# Tuning a minibinder against a bacterial OB-fold protein

A strand arginine, offering both a positive charge and a long stem to pack against, stands out in this site on a bacterial ChsH2 C-terminal OB-fold domain-containing protein. The site also includes an exposed strand edge and a histidine-rich loop.

Target sequence: MTTARQPGLYDPGETPPQLRASRCGACETVAFPAMTIGCEVCGAPAERLAASPIAAAGVLYSVATVHLHHGKDIEAPFTMAEIELDDGPLIRATLRDVVDVASIGQRVHAEWFTTGVDDDGNDVVEPRFVVSESMETAGTAS

Starting minibinder, 71 residues: GELRLFAEFPFSEKRQAKLYEEPEPGKINLILYLNGREYFFTLPYPIPEEAIDEVFFEMWDVVRELIKRMQ

The two are predicted to dock like this:
């Protein structure tokens, strides 16, 4: 059994991962995390907002590696990315692996990553992004 | 104080922005090196842990915007 690290943002039963975004019925803005109280772009009321599951896939826009983290929630170093999702939002998320900077501009997608185990013994997962391959060709890796 | 590498923002094969922190009595200096230029900021010290994270995300926004202008 697997559980979402952040249940409001994604559901582990959806493979490949999807993100729980919102779409504004007035201006068509797609936002992640979902807007719930009103559209932050056009001001439309909450009644115009609809749930909009979107693919966790897009184009790698930028990366940042944190070497000194002053918080206690994650150990440095770790690599974050900005990802321009196909469905519109620019999001910040964690990369699974260190990437070559030449990967900026390439396609990325999320895979489930196990971060721990909850009190009931279920794996706790979150999406982490990896560079997408057009085909799985291990023979071209040197 | 001594400069410590806080974060790196690579954006091409040969270029990246580097953000350093330099603690000093009662303040912390943040120095962003981007494309041969320095961008200098000072915050009072000690600062709340959450404020440090906010500074990181703000600097990432600055780097992204500066990179857009260079292209």
């Amino acid at each position: 059994m697997t559980t979402a690290r952040q249940p409001g943002l994604y559901d582990p039963g959806e493979t490949p991962p999807q993100l729980r975004a919102s779409r504004c019925g007035a201006c068509e803005t797609v936002a992640f995390p979902a807007m719930t109280i009103g559209c932050e772009v056009c001001g439309a009321p909450a009644e115009r907002l609809a749930a909009s599951p979107i693919a966790a896939a897009g184009v790698l826009y930028s990366v940042a590696t944190v070497h000194l983290h002053h918080g206690k929630d994650i150990e440095a170093p770790f690599t974050m990315a900005e990802i321009e999702l196909d469905d519109g939002p620019l999001i910040r998320a964690t990369l699974r692996d260190v990437v070559d900077v030449a990967s900026i501009g390439q396609r990325v997608h999320a895979e489930w990553f196990t971060t721990g185990v909850d009190d009931d013994g279920n794996d706790v997962v979150e999406p982490r992004f990896v560079v997408s391959e057009s085909m799985e060709t291990a023979g071209t890796a040197s | 104080g001594e400069l410590r590498l806080f974060a790196e923002f690579p954006f091409s094969e040969k270029r990246q922005a580097k953000l350093y922190e330099e603690p000093e009595p009662g303040k912390i200096n943040l120095i962003l090196y981007l494309n041969g230029r320095e961008y200098f900021f000072t915050l009072p010290y000690p600062i709340p842990e959450e404020a440090i994270d906010e500074v990181f995300f703000e600097m990432w926004d600055v780097v992204r915007e500066l990179i857009k202008r260079m292209q």

The binder's first strand pairs with the target backbone at Thr65, His67 and Leu68. Its first helix runs from target His70 across Ala64 and Met80 to Glu82 and that arginine, Arg92.

All structures and outcomes here are computed, and experiments might tell a different story. Every edit is made in the binder, on the baseline, meaning the best design so far, and is carried forward only if the new design improves on it.

## Design 1: p.Arg4Gln and p.Glu13Asp

The sequence containing p.Arg4Gln and p.Glu13Asp is predicted to bind about as tightly as the baseline. On the binder's first strand, Gln4 rests against target Leu68 as arginine does, so this contact seems not to need a charge. In the following loop, Asp13, like glutamate, only grazes target Val101.

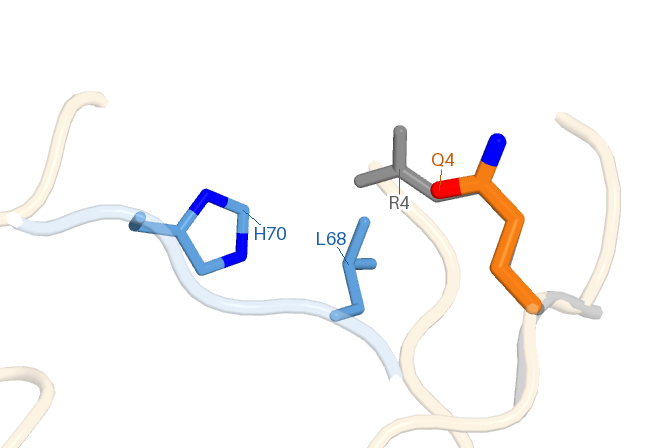
The p.Arg4Gln edit beside target Leu68 and His70, with the old side chain gray, the new one orange and target residues blue. Dashes in these pictures mark polar contacts in a single prediction; the text counts only contacts that most of the models share.

## Design 2: p.Arg4Lys

The p.Arg4Lys variant is expected to bind on par with the baseline. Lysine keeps the charge and supplies a similar aliphatic stem to target Leu68. Binder Glu49 loses touch with target Gly71 at no apparent cost.

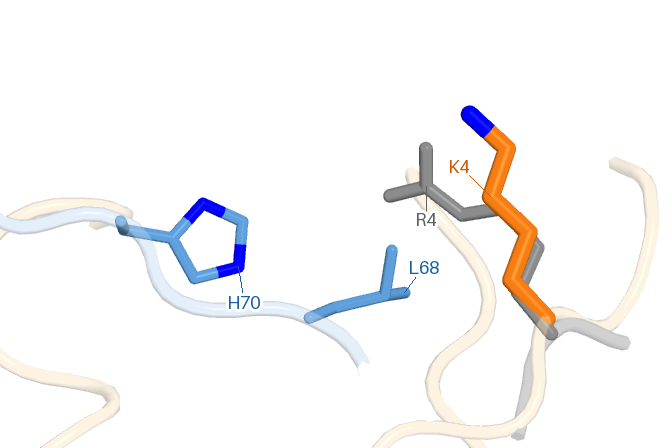
The p.Arg4Lys edit with target Leu68 and His70.

## Design 3: p.Phe9Leu and p.Trp60Phe

Together, p.Phe9Leu and p.Trp60Phe give a far worse predicted binder. In the baseline, strand residue Phe9 covers target Ala64, while helix residue Trp60 hydrogen-bonds to target Ser62 and lies across Val63, Ala64, Met80, Ala81, Glu82 and Arg92. The variant cannot be placed reliably. Both side chains shrink and the indole NH disappears, plausible costs that this pair cannot separate.

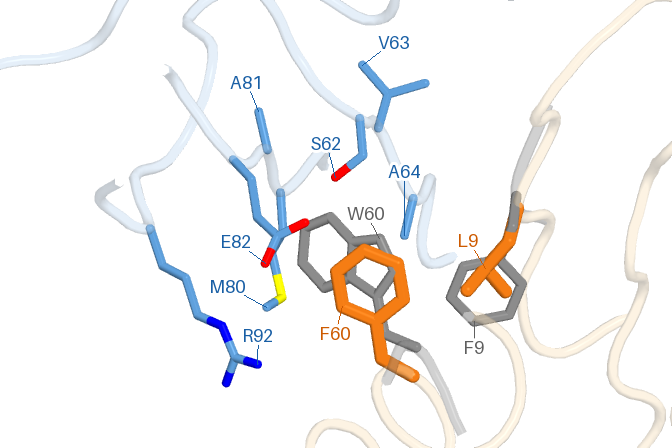
The p.Trp60Phe and p.Phe9Leu edits with target Ser62, Ala64, Met80, Glu82 and Arg92.

## Design 4: p.Glu13Phe and p.Glu49Leu

For p.Glu13Phe with p.Glu49Leu, the computed result is a loss of binding relative to the baseline. Binder position 13 still only brushes target Val101, and helix position 49 exchanges target Gly71 for His70. Both edits replace a carboxylate with a hydrophobic group, but the contacts do not explain the loss.

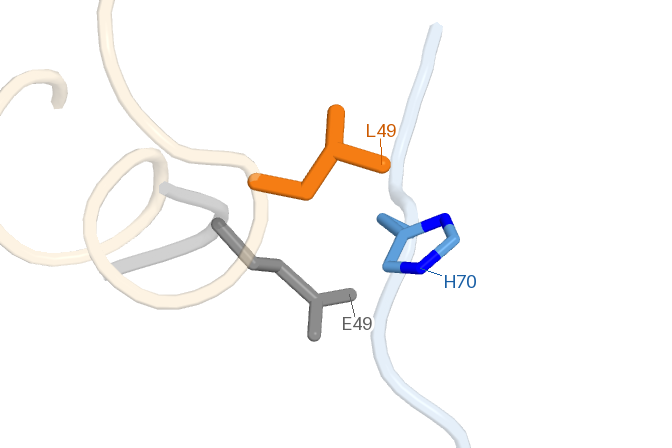
The p.Glu49Leu edit near target His70, with the old binder laid onto the new pose.

## Design 5: p.Phe6Asn

Placed in the baseline, p.Phe6Asn seems unfavorable to modelled binding. This strand position keeps its backbone hydrogen bonds to target His67 and Leu68 and still touches Leu68, but a small amide probably suits leucine less than a phenyl ring does. Binder Glu21 and Glu49 also lose packing, and new hydrogen bonds from binder Asp53 to target His69 and Gly71 do not compensate.

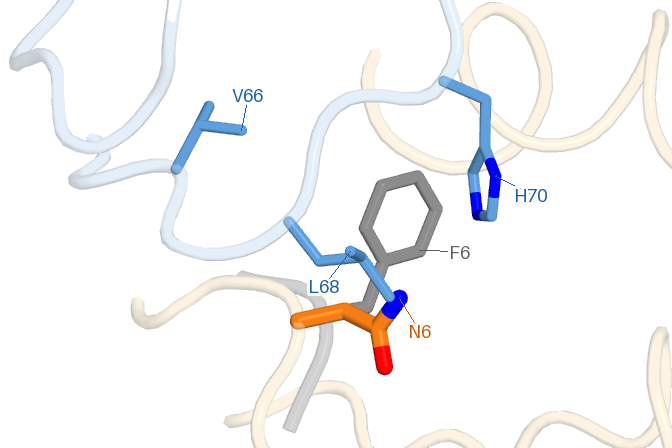
The p.Phe6Asn edit with target Val66, Leu68 and His70.

## Design 6: p.Ile52Asn

The p.Ile52Asn edit is predicted to weaken binding. This helix position trades packing against target His70 for a hydrogen bond to His69, and distant contacts lapse, including the bond from binder Trp60 to target Ser62. A nonpolar side chain here may help seat the whole helix.

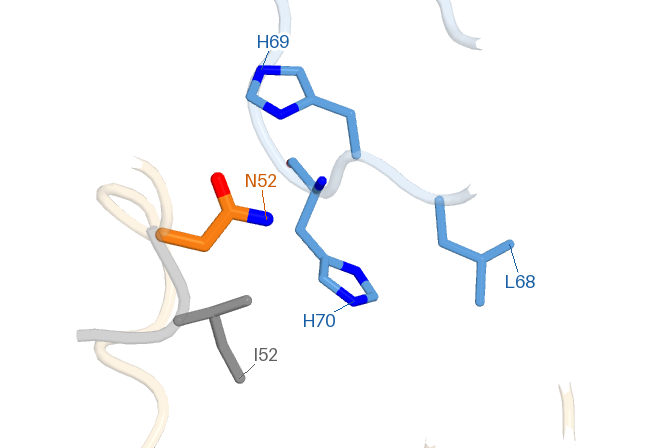
The p.Ile52Asn edit with target Leu68, His69 and His70.

## Design 7: p.Arg4Lys and p.Phe57Ser

The sequence containing p.Arg4Lys and p.Phe57Ser is modelled as binding more loosely. Lys4 still meets target Leu68 and is neutral alone, which points to the helix edit. Binder Phe57 lies against target Met80 and Arg92, whereas Ser57 offers only a backbone hydrogen bond to Arg92, apparently a poor exchange for the ring's surface.

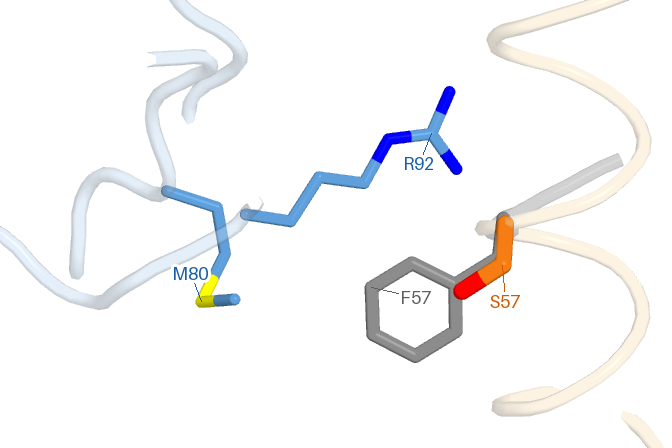
The p.Phe57Ser edit with target Met80 and Arg92.

## Design 8: p.Glu13Trp and p.Phe57Trp

The variant with p.Glu13Trp and p.Phe57Trp is expected to bind far more weakly than the baseline. Indoles replace both the loop glutamate skimming target Val101 and the helix phenylalanine against target Met80 and Arg92. No dependable binding arrangement emerges, and added bulk at either position could be responsible.

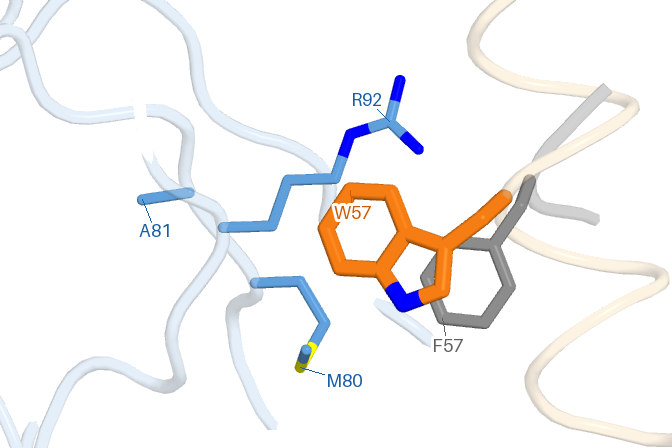
The p.Phe57Trp edit with target Met80, Ala81 and Arg92.

## Design 9: p.Glu13Trp

Alone, p.Glu13Trp makes a far worse predicted binder, again without a trustworthy placement. This edit could therefore account for design 8, leaving the effect of Trp57 unknown. Binder Glu13 hardly reaches target Val101, so lost contact is no explanation; perhaps the loop cannot accommodate a large ring.

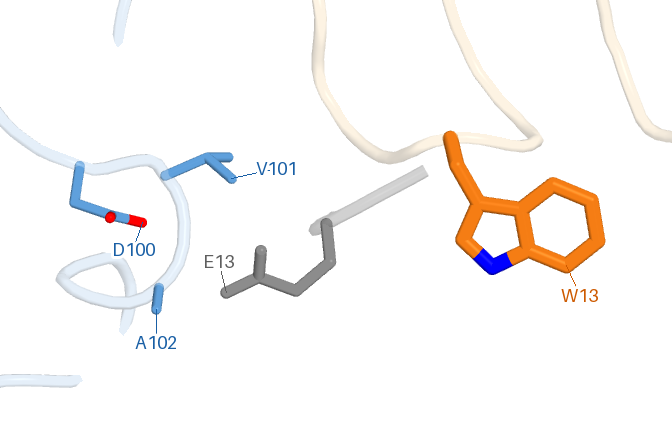
The p.Glu13Trp variant laid onto the earlier design's pose, near target Asp100, Val101 and Ala102.

## Design 10: p.Phe6Ala and p.Glu49Gly

For p.Phe6Ala with p.Glu49Gly, the result is a large loss in computed binding. Ala6 preserves the strand pairing and touches target Leu68, though with only a methyl to offer. Gly49 makes no lasting target contact, and binder Trp60 loses its bond to target Ser62. Ring removal and a helix loosened by glycine could both contribute.

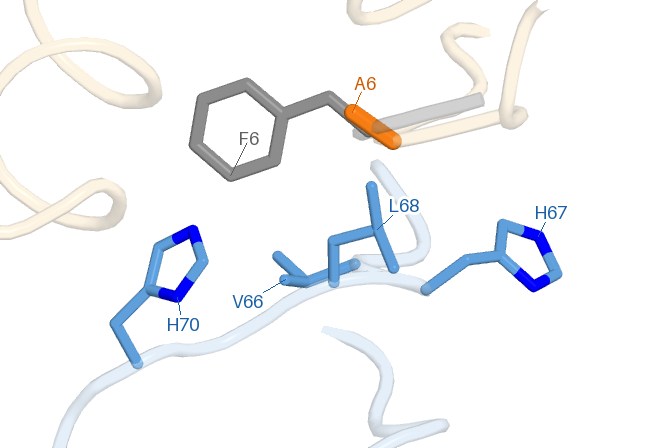
The p.Phe6Ala edit with target Val66, His67, Leu68 and His70.

## Design 11: p.Glu13Asn and p.Asp61Glu

The combination of p.Glu13Asn and p.Asp61Glu appears inconsequential for predicted binding. Asn13 stays at the fringe of target Val101. On the helix, Asp61 forms a salt bridge with target Arg92 but sits near the like charge of target Glu82. The longer Glu61 gives up both, so lost attraction and relieved repulsion may cancel.

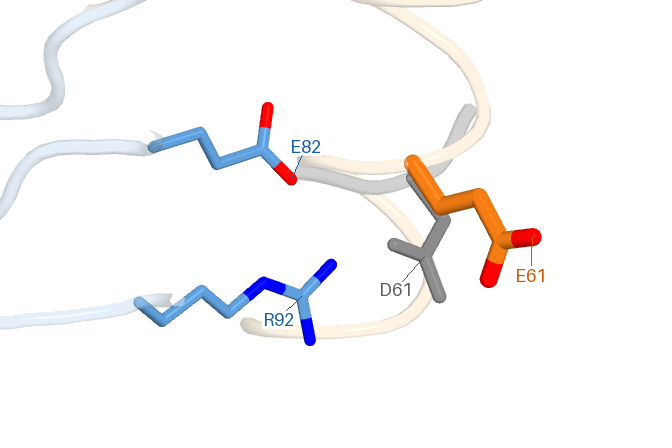
The p.Asp61Glu edit with target Glu82 and Arg92.

## Design 12: p.Phe56Asp

The p.Phe56Asp edit is predicted to leave the binder far weaker. From the helix, Phe56 covers target Ala64 and Val66; with aspartate, no convincing complex forms in the model. Burying a carboxylate against these nonpolar side chains would probably strip its water without supplying a partner.

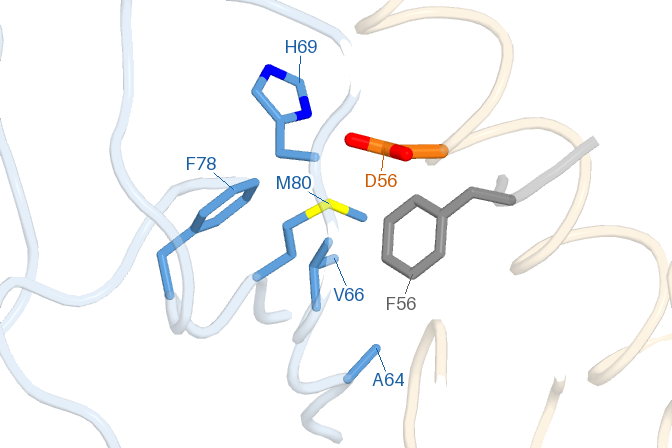
The p.Phe56Asp edit with target Ala64, Val66, His69, Phe78 and Met80.

## Design 13: p.Pro10Phe and p.Asp53Asn

The sequence containing p.Pro10Phe and p.Asp53Asn is predicted to bind more tightly, and both edits enter the baseline. Binder Pro10 touches target Val63 and Val101 but lacks a backbone NH. Phe10 keeps the Val101 contact and extends the strand pairing through a backbone hydrogen bond with Val63, while binder Phe11 settles against target Tyr61 and Ser62. Helix position 53 scarcely meets target His69 before or after. The longer pairing is the likelier cause, although neither edit is tested alone.

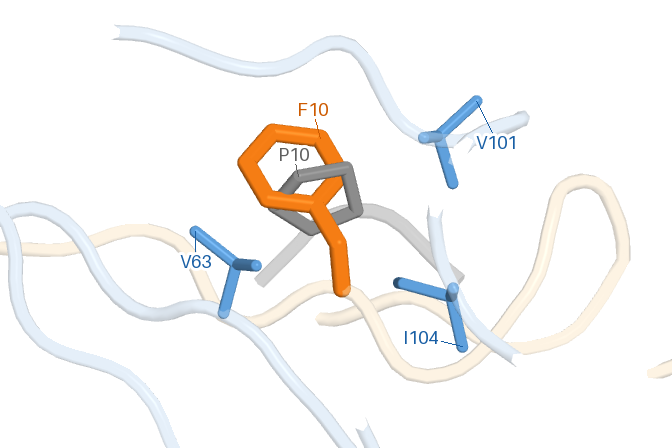
The p.Pro10Phe edit with target Val63, Val101 and Ile104.

## Design 14: p.Glu13Phe

The p.Glu13Phe variant is expected to bind far more weakly than the new baseline. Binder Glu13 now rests against target Val101, which might seem to invite a hydrophobic replacement, yet the variant cannot be positioned with confidence. As with tryptophan, aromatic bulk seems ill suited to this loop.

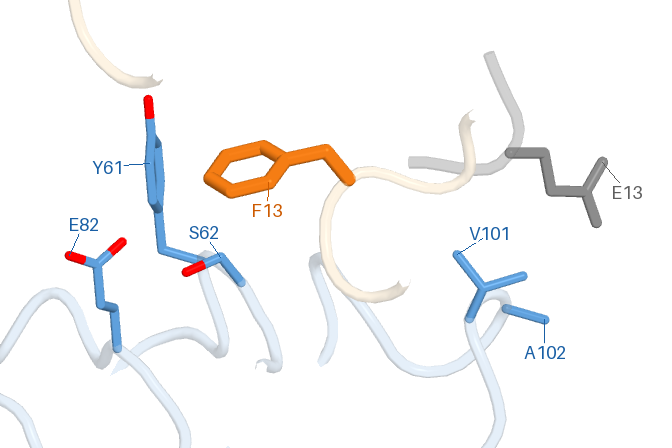
The p.Glu13Phe variant laid onto the earlier design's pose, with target Tyr61, Ser62, Glu82, Val101 and Ala102.

## Design 15: p.Phe9Ile and p.Phe10Leu

Together, p.Phe9Ile and p.Phe10Leu amount to a neutral change in predicted binding. Ile9 still covers target Ala64, and Leu10 retains both the backbone bond with target Val63 and the contact with Val101. These strand positions apparently manage without rings. The baseline keeps its phenylalanines.

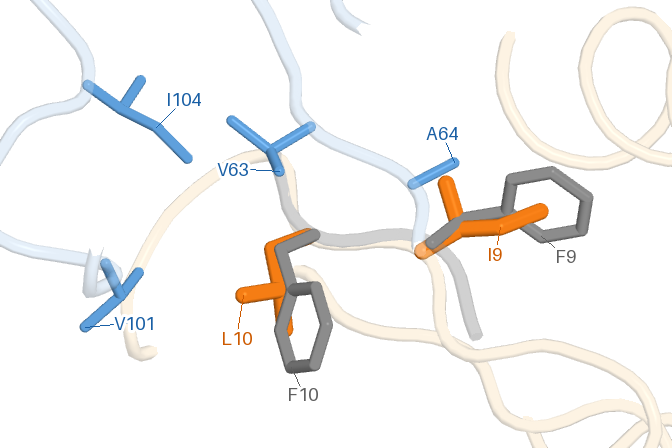
The p.Phe10Leu and p.Phe9Ile edits with target Val63, Ala64, Val101 and Ile104.

## Design 16: p.Arg64Asn

For p.Arg64Asn, computed binding falls below the baseline. Binder Arg64 reaches from the helix to form a salt bridge with target Glu82, which the short, neutral asparagine reduces to a hydrogen bond. Other contacts slip too, including binder Trp60 with target Ser62. The bridge seems worth the arginine's proximity to the like charge of target Arg92.

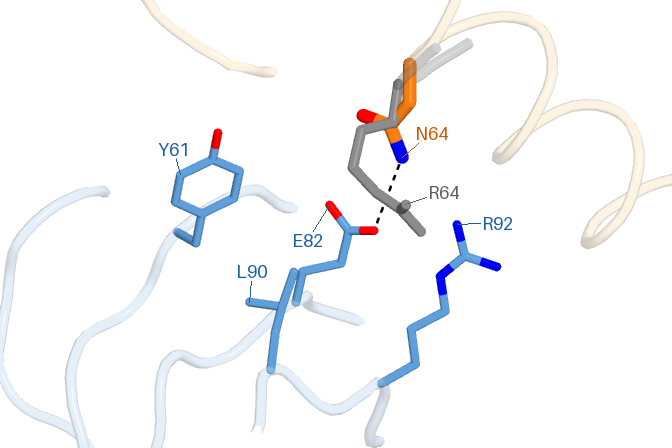
The p.Arg64Asn edit with target Tyr61, Glu82, Leu90 and Arg92.

## Design 17: p.Ile52Leu

The p.Ile52Leu edit is predicted to strengthen binding and joins the baseline. Ile52 leans on target His70, whereas Leu52 merely grazes target Leu68. Its neighbors take over: binder Glu50 and Asn53 now contact His70, and Asn53 hydrogen-bonds to that residue's backbone. Leucine, still nonpolar but unbranched at the beta carbon, may let the helix sit better against the target loop.

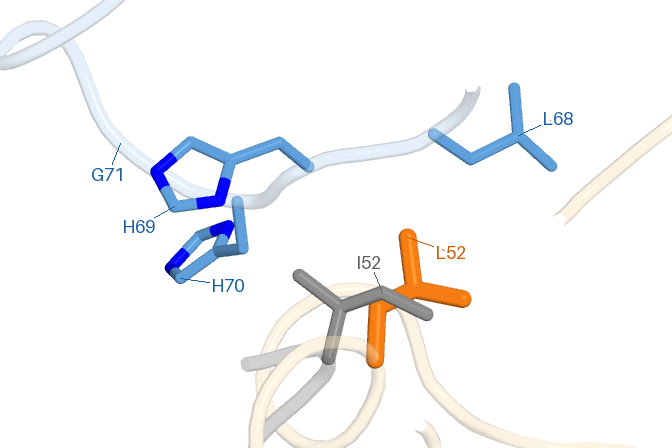
The p.Ile52Leu edit with target Leu68, His69, His70 and Gly71.

## What this target wants

Design 17 is the best overall. It carries p.Pro10Phe, p.Ile52Leu and p.Asp53Asn, has a confidently modelled interface, and is predicted to bind far better than the start.

Final sequence: GELRLFAEFFFSEKRQAKLYEEPEPGKINLILYLNGREYFFTLPYPIPEEALNEVFFEMWDVVRELIKRMQ

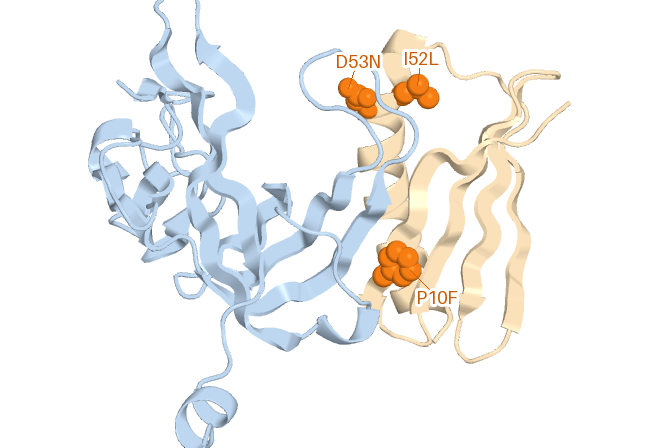
The final complex, with the target pale blue, the binder pale orange and side chains that differ from the start as orange spheres.

The predictions favor a binder strand paired with the target from Val63 to Leu68 through positions 6, 8 and 10. Position 6 does best with phenylalanine against target Leu68, while 9 and 10 accept aromatic or aliphatic side chains, probably with a free backbone NH at 10. Position 4 tolerates arginine, lysine or glutamine.

On the helix, they favor Phe56 over target Ala64 and Val66, Phe57 and probably Trp60 against target Met80 and Arg92, and Arg64 opposite target Glu82. Position 61 accepts either acid. Leucine is preferred at 52, with Asn53 bonding to the target's histidine loop.

The models argue against small polar replacements at binder positions 6, 52, 56, 57 and 64, and against aromatic residues at 13, where a modest polar side chain fares best.